Designing a minibinder against an MmcQ-like protein from Pedobacter

The binder covers a surface of the Pedobacter MmcQ-like protein made largely of strands and loops, where a hydrophobic patch containing tryptophans is accompanied by acidic and basic side chains.

Target sequence: MTPDSFRELALSFENVVETPNVNKNSFKVDEKIFITIDNVNMKAVFRLTPKEQQKFSDLDPSAIYPAQAGWGKQGWTIFELNFIEAETIEEVLKLSYCSAAPDELAAKYK

Starting binder, 91 residues with three helices: SSPRDLEEIRREIERIRRMVNIFAIHAYRGSEKAGALFGPTEDALAKVLRFIRRLLKEEPGSRRLKELLARAEALHARAASVPAETVSQPR

Backbone model:
């Protein structure tokens, strides 16, 4: 998956706004960030529930793992994008969006 | 009413600025507190932004509300940039 493909996918969800940063982008809905991406290292950090974090980490612990410095305990999970199937990225993106979005927007994707 | 609302917004923005400063210190230090501090900081920013934007719909030409919005948006951008720079760092 390329950085442009990832960006297009994230922006395909309703009311998603990109927050510009040098070499790193964040995506938010309703003023809540649900993804950060480091386009140089191809690392995305998704905001997930603890159950979702465990589920995806169990699939490939070397490519999917909790973030450091207390972020992981809040559900922030690192995805090494170069080692993860696009289908998995699409699913986790939807889950992360739905946890951040207002219920009425999230319902459109559930 | 409106002058009182503006002063309350100004005070809330200053409170949030302190929250952002504390969060950023912990985040760049790699402290275990960083993750827990982000959520409350983000929630406070979202609330004040929604409130200012609601008031601006009623008074679209208000220079004072636009000024407060710009300050709140700048704080939000500053807080939002910290996870992108710190969340994947080794300690």
């Amino acid at each position: 998956m390329t950085p442009d493909s990832f960006r297009e996918l994230a922006l395909s969800f309703e009311n998603v706004v990109e927050t510009p940063n040098v070499n790193k982008n964040s995506f938010k809905v309703d003023e809540k960030i649900f993804i950060t991406i480091d386009n140089v290292n191809m690392k995305a950090v998704f905001r997930l529930t603890p159950k979702e974090q465990q589920k995806f980490s169990d699939l490939d612990p070397s490519a999917i793992y909790p973030a450091q410095a207390g972020w992981g305990k809040q559900g922030w999970t690192i995805f090494e994008l170069n080692f993860i199937e696009a289908e998995t990225i699409e699913e986790v993106l939807k889950l992360s969006y739905c946890s951040a979005a207002p219920d009425e927007l999230a319902a459109k994707y559930k | 009413s409106s002058p009182r609302d503006l002063e309350e917004i100004r005070r809330e923005i200053e409170r949030i600025r302190r929250m952002v400063n504390i969060f950023a210190i912990h985040a760049y230090r790699g402290s275990e507190k960083a993750g827990a501090l982000f959520g409350p900081t983000e929630d406070a920013l979202a609330k004040v932004l929604r409130f200012i934007r609601r008031l601006l719909k009623e008074e679209p030409g208000s220079r004072r509300l636009k000024e407060l919005l710009a300050r709140a948006e700048a704080l939000h951008a500053r807080a939002a940039s910290v996870p992108a720079e710190t969340v994947s760092q080794p300690r």

Initially, the binder's Phe23, Ala34, Phe38, Pro83 and Val87 gather around target Trp71, while its second helix pairs charges with target Asp30, Glu31 and Arg47. All structures and outcomes here are computed predictions, so real binding may differ.

1. Problem: What do H76F and S81Q, in the third helix, do together with Q89L in the tail? Solution: The modelled interface improves, and all three are kept. Phe76 gives up histidine's hydrogen bond to the target's Glu31 backbone but lies against Glu31 and Ile33 as well as Lys28. Gln81 has no steady partner, while binder Leu89 and Pro90 gain backbone hydrogen bonds to target Lys43 and Gln68, respectively. Broader packing may help, but no substitution can be credited alone.

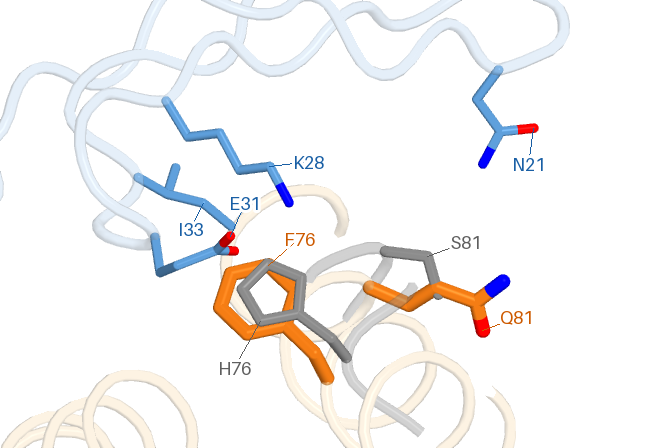
H76F and S81Q with target Asn21, Lys28, Glu31 and Ile33, showing old side chains in gray, new ones in orange and target residues in blue. Dashes in these pictures mark polar contacts in a single prediction; only those that persist from model to model count as bonds in the text.

2. Problem: How does R91K, at the binder's last residue, fare? Solution: The modelled interface is essentially unchanged, so Arg91 stays. Either residue hydrogen-bonds to the backbone of target Pro61 and Ser62 and rests on Tyr65, suggesting that these long, positive side chains are interchangeable here.

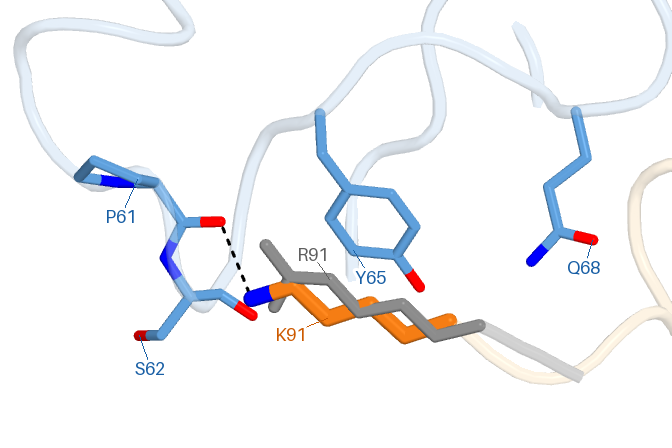
R91K with target Pro61, Ser62, Tyr65 and Gln68.

3. Problem: What follows from G35F in the second helix? Solution: The modelled interface deteriorates, and Gly35 is retained. The new ring presses on target Ala69, Gly70 and Trp71, which glycine only grazed. Despite some added packing elsewhere, binder Ala34 leaves target Trp71, Ala46 leaves target Glu31, and Glu42 loses its hydrogen bond to target Ile33. The bulk probably shifts the helix out of place.

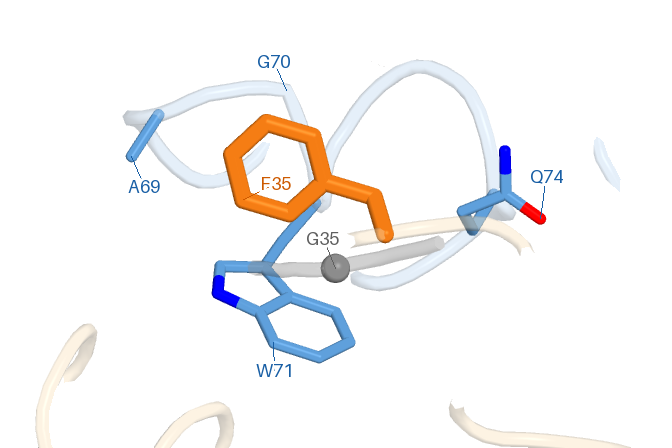
G35F with target Ala69, Gly70, Trp71 and Gln74.

4. Problem: What is the effect of R50K in the second helix? Solution: It improves the modelled interface and joins the best design so far. Lysine keeps arginine's salt bridge to target Asp30, while one between binder Asp43 and target Lys32 disappears. A positive charge suits the acidic partner, but these contacts do not explain lysine's advantage.

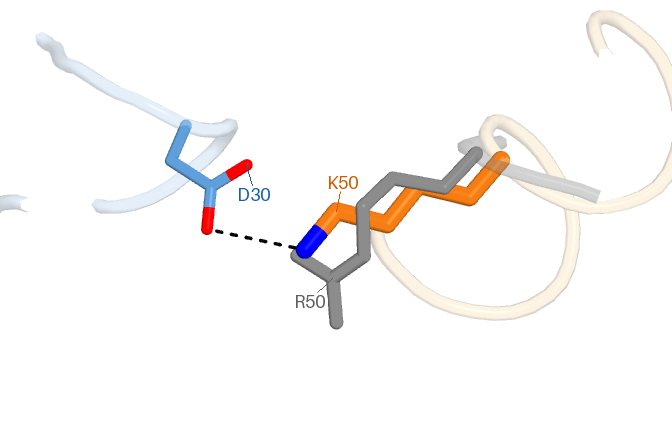
R50K beside target Asp30.

5. Problem: How does the design respond to L89F in the tail? Solution: Its modelled interface deteriorates, so Leu89 remains. In the best design so far, leucine only brushes target Gln68, whereas phenylalanine settles against it. That added contact gives no clear reason for the setback.

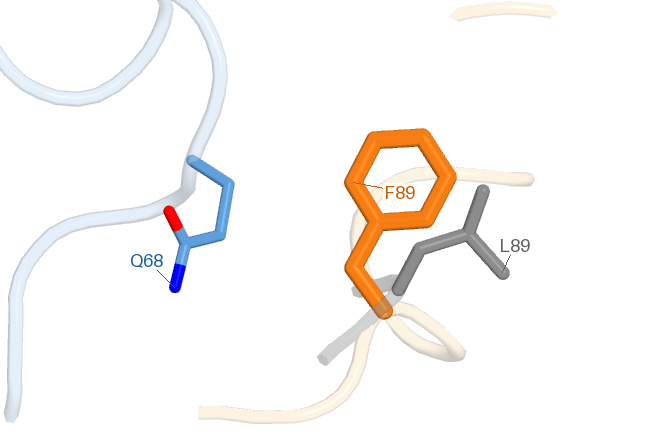
L89F beside target Gln68.

6. Problem: What happens when E32R in the loop before the second helix, A46E within that helix and R91D at the tail's end are combined? Solution: The modelled interface deteriorates sharply, and all three are dropped. The binder can no longer be placed reliably. Previously, its Glu32 met target Ala69 and Gly70, its Ala46 rested on target Glu31, and its Arg91 hydrogen-bonded to target Gln68. A new glutamate beside Glu31 could be repelled, though this trial cannot single out a cause.

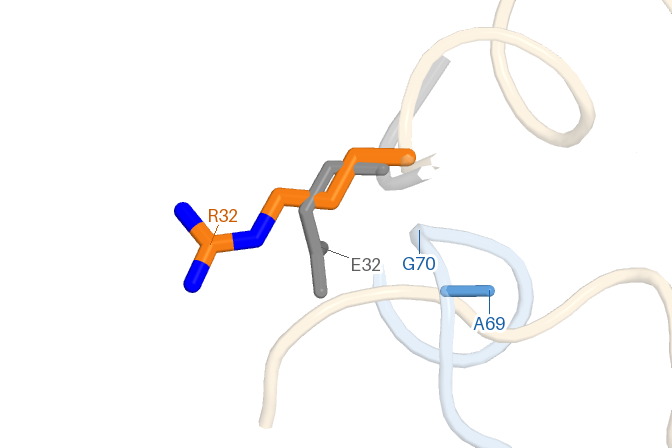
E32R, overlaid on the earlier design's pose, with target Ala69 and Gly70.

7. Problem: What does E42Y do in the second helix? Solution: A large deterioration of the modelled interface follows, and Glu42 stays. The glutamate lies along target Lys32, accepts a hydrogen bond from the Ile33 backbone and forms a salt bridge with Arg47. With tyrosine, the binder's position becomes uncertain. A bulky, neutral ring presumably cannot replace the carboxylate in these polar interactions.

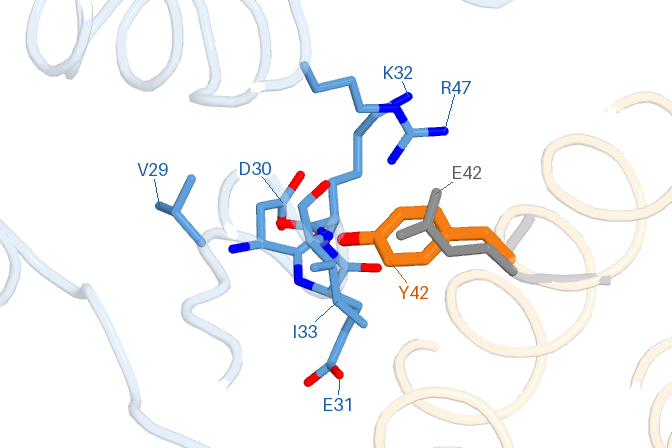
E42Y, overlaid on the earlier design's pose, with target Val29 through Ile33 and Arg47.

8. Problem: How does V87P, in the tail, turn out? Solution: The modelled interface deteriorates severely, so Val87 is kept. Valine nestles against target Thr36, Val45, Trp71 and Trp76, a largely nonpolar site suited to its branched side chain. The proline variant yields no dependable arrangement, perhaps because its ring both alters that fit and restricts the backbone.

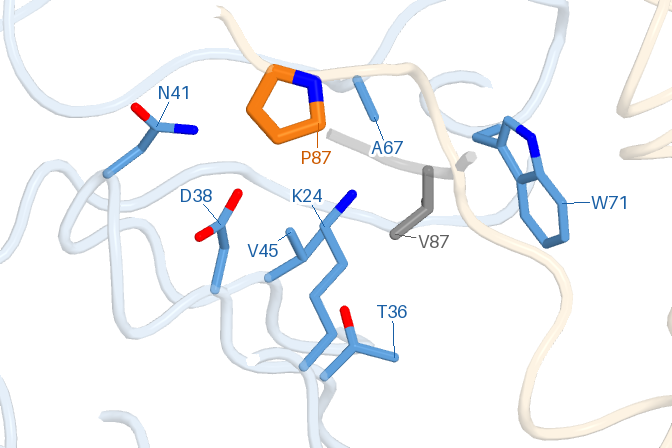
V87P, overlaid on the earlier design's pose, with target residues including Thr36, Val45 and Trp71.

9. Problem: What comes of E32Q in the loop before the second helix? Solution: The modelled interface holds level, and Glu32 stays. Glutamine preserves both the contact with target Ala69 and the hydrogen bond to the Gly70 backbone, so the negative charge appears dispensable here.

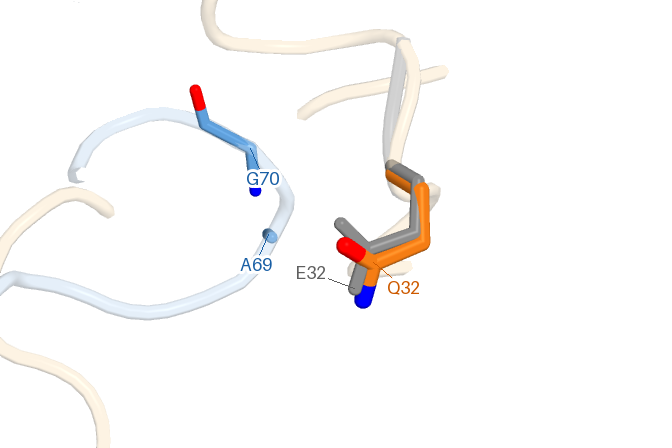
E32Q with target Ala69 and Gly70.

10. Problem: What happens with E42D, which shortens an acidic side chain in the second helix? Solution: The modelled interface deteriorates greatly, and the substitution is discarded. Aspartate still touches target Lys32 but loses the Ile33 hydrogen bond and the Arg47 salt bridge. Elsewhere, binder Asp43 pairs with target Lys32 and Ala84 meets target Lys24, but binder Arg53 comes near the like charge of target Lys28. Charge alone seems insufficient at position 42 without glutamate's reach.

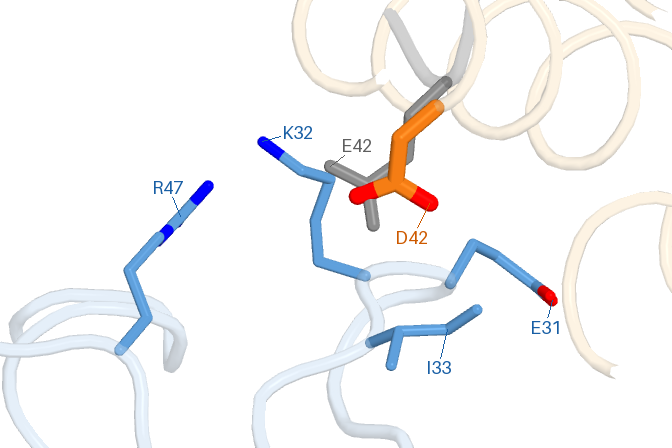
E42D with target Glu31, Lys32, Ile33 and Arg47.

11. Problem: What is the result of A84G in the third helix? Solution: There is a steep deterioration in the modelled interface, so Ala84 remains. Alanine only skims target Lys24, Ser26 and Thr36, yet with glycine the binder has no trustworthy placement. Such light contacts hardly explain this; glycine's flexibility may unsettle the helix leading toward binder Val87.

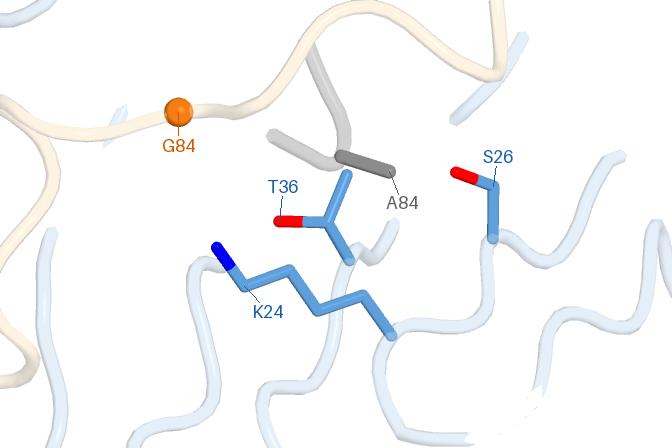
A84G, overlaid on the earlier design's pose, with target Lys24, Ser26 and Thr36.

12. Problem: How does L89M fare in the tail? Solution: The modelled interface deteriorates, leaving Leu89 in place. Methionine sits more fully against target Gln68 and makes a backbone hydrogen bond to Lys43. Binder Glu32 also gains a salt bridge to target Lys73, and binder Ala84 a contact with target Lys24. As with phenylalanine, the added contacts leave the outcome unexplained.

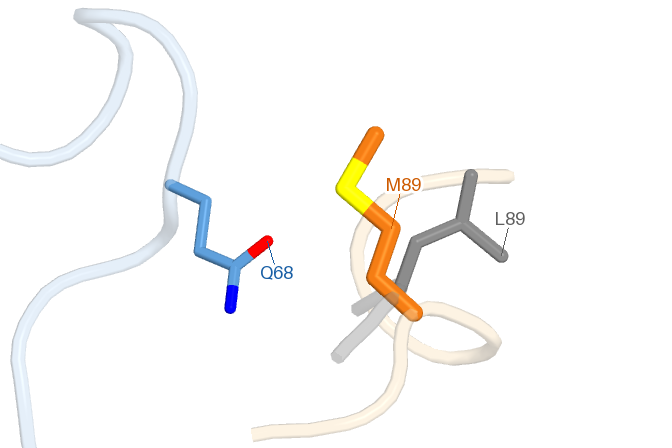
L89M beside target Gln68.

13. Problem: What follows from E42L in the second helix? Solution: This causes a major deterioration of the modelled interface and is not adopted. No convincing placement emerges for the binder. Leucine favors helices, but its nonpolar side chain cannot reproduce glutamate's bonds to the target's Ile33 backbone and Arg47, which is the likely cost.

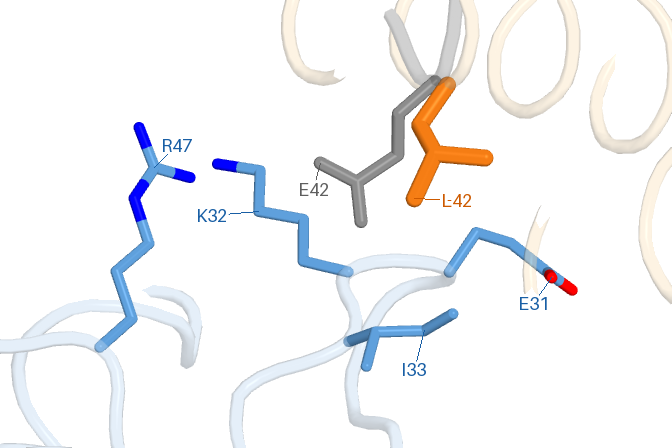
E42L with target Glu31, Lys32, Ile33 and Arg47.

14. Problem: What does P83S do in the third helix? Solution: The modelled interface improves, and Ser83 enters the best design so far. Serine rests on target Trp71 as proline did, while binder Ala34 loses its contact with that ring. The contacts do not account for the gain; removing proline's constraint may let the helix sit more comfortably.

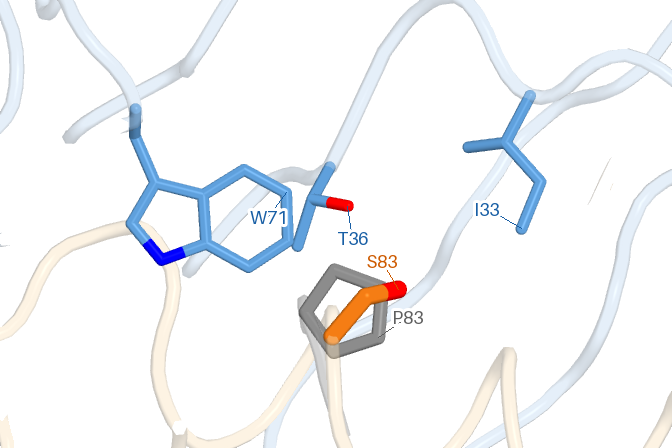
P83S with target Ile33, Thr36 and Trp71.

15. Problem: How does the design respond to A36L in the second helix? Solution: Little changes in the modelled interface, and Ala36 is retained. Both side chains merely graze target Gly70 and Gln74, so the extra hydrophobic bulk apparently finds nothing to fill.

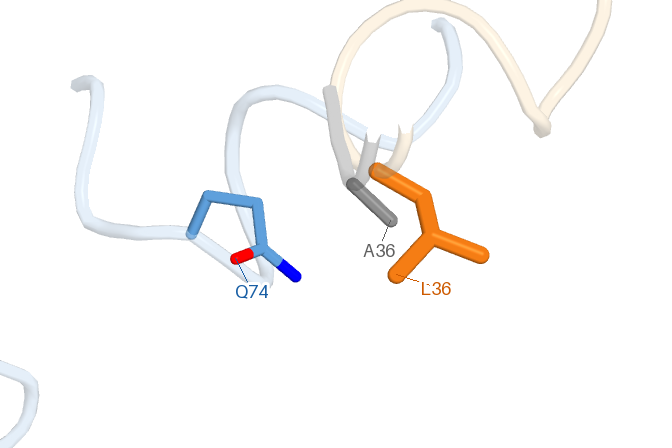
A36L beside target Gln74.

16. Problem: What results from K33E and E42I in the second helix together with F76S in the third? Solution: Together they make the modelled interface deteriorate, and none is kept. Position 33 loses a faint contact with target Ala69. Ile42 touches target Lys32 without glutamate's polar bonds, and Ser76 scarcely reaches target Lys28 and Glu31 and loses Ile33, which binder Phe38 now contacts. The losses at 42 and 76 are plausible causes, but their shares cannot be separated.

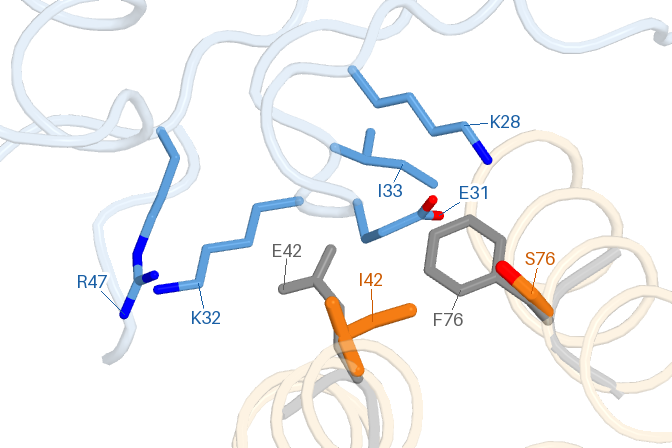
E42I and F76S with target Lys28, Glu31, Lys32, Ile33 and Arg47.

17. Problem: What does E42D do now that the binder carries Ser83? Solution: The modelled interface deteriorates, though less steeply than in trial 10, and Glu42 stays. Aspartate now keeps the hydrogen bond to target Ile33 but loses Lys32 and Arg47, while binder Phe76 trades target Glu31 for Thr19. Both aspartate variants lack the Arg47 salt bridge, which points to its importance.

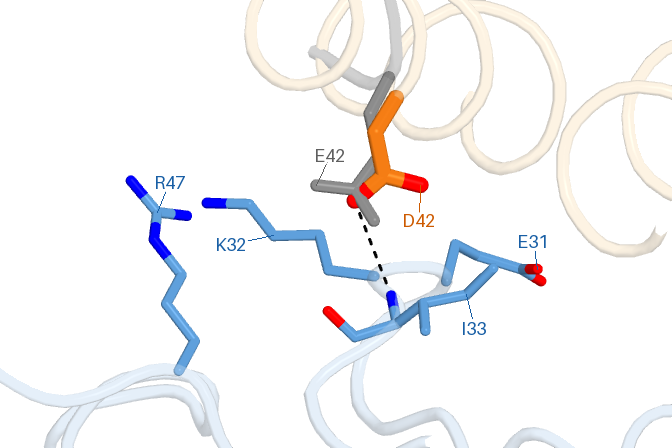
E42D with target Glu31, Lys32, Ile33 and Arg47.

18. Problem: What is the effect of L49I in the second helix? Solution: The modelled interface stays about the same, and Leu49 remains. Leucine leans on target Glu31, which isoleucine only just reaches, suggesting that this packing contributes little.

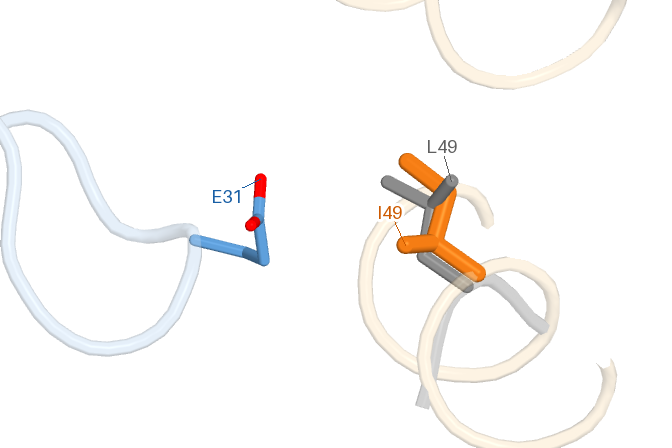
L49I beside target Glu31.

The best design overall carries R50K, H76F, S81Q, P83S and Q89L. Its modelled interface is greatly improved over the start and is predicted with confidence.

Final sequence: SSPRDLEEIRREIERIRRMVNIFAIHAYRGSEKAGALFGPTEDALAKVLKFIRRLLKEEPGSRRLKELLARAEALFARAAQVSAETVSLPR

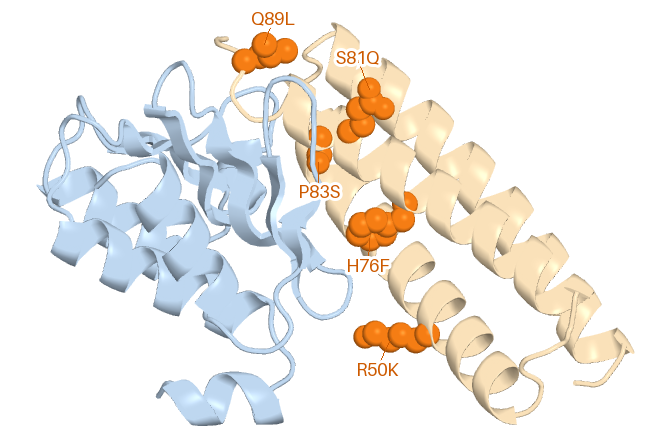
The final complex, with the target pale blue, the binder pale orange and side chains that differ from the start as orange spheres.

The predictions favor a binder that surrounds target Trp71 with aromatic Phe23 and Phe38, small Ser83 and branched Val87, with Phe38 and Val87 also reaching target Trp76. They strongly favor glutamate at binder position 42, apparently for the charge and length to engage both target Arg47 and the Ile33 backbone. Positive binder residues Lys50 and Arg53 complement target Asp30 and Glu31. Binder Phe76 covers target Lys28, Glu31 and Ile33, although it was never tested alone.

The predictions also favor keeping the binder's Gly35, Ala84 and Leu89, while tolerating glutamine at 32, leucine at 36, isoleucine at 49 and lysine at 91. They weigh against a bulky ring at 35, a shorter or uncharged side chain at 42, glycine at 84, proline at 87, and phenylalanine or methionine at 89, even where the substitution adds contacts.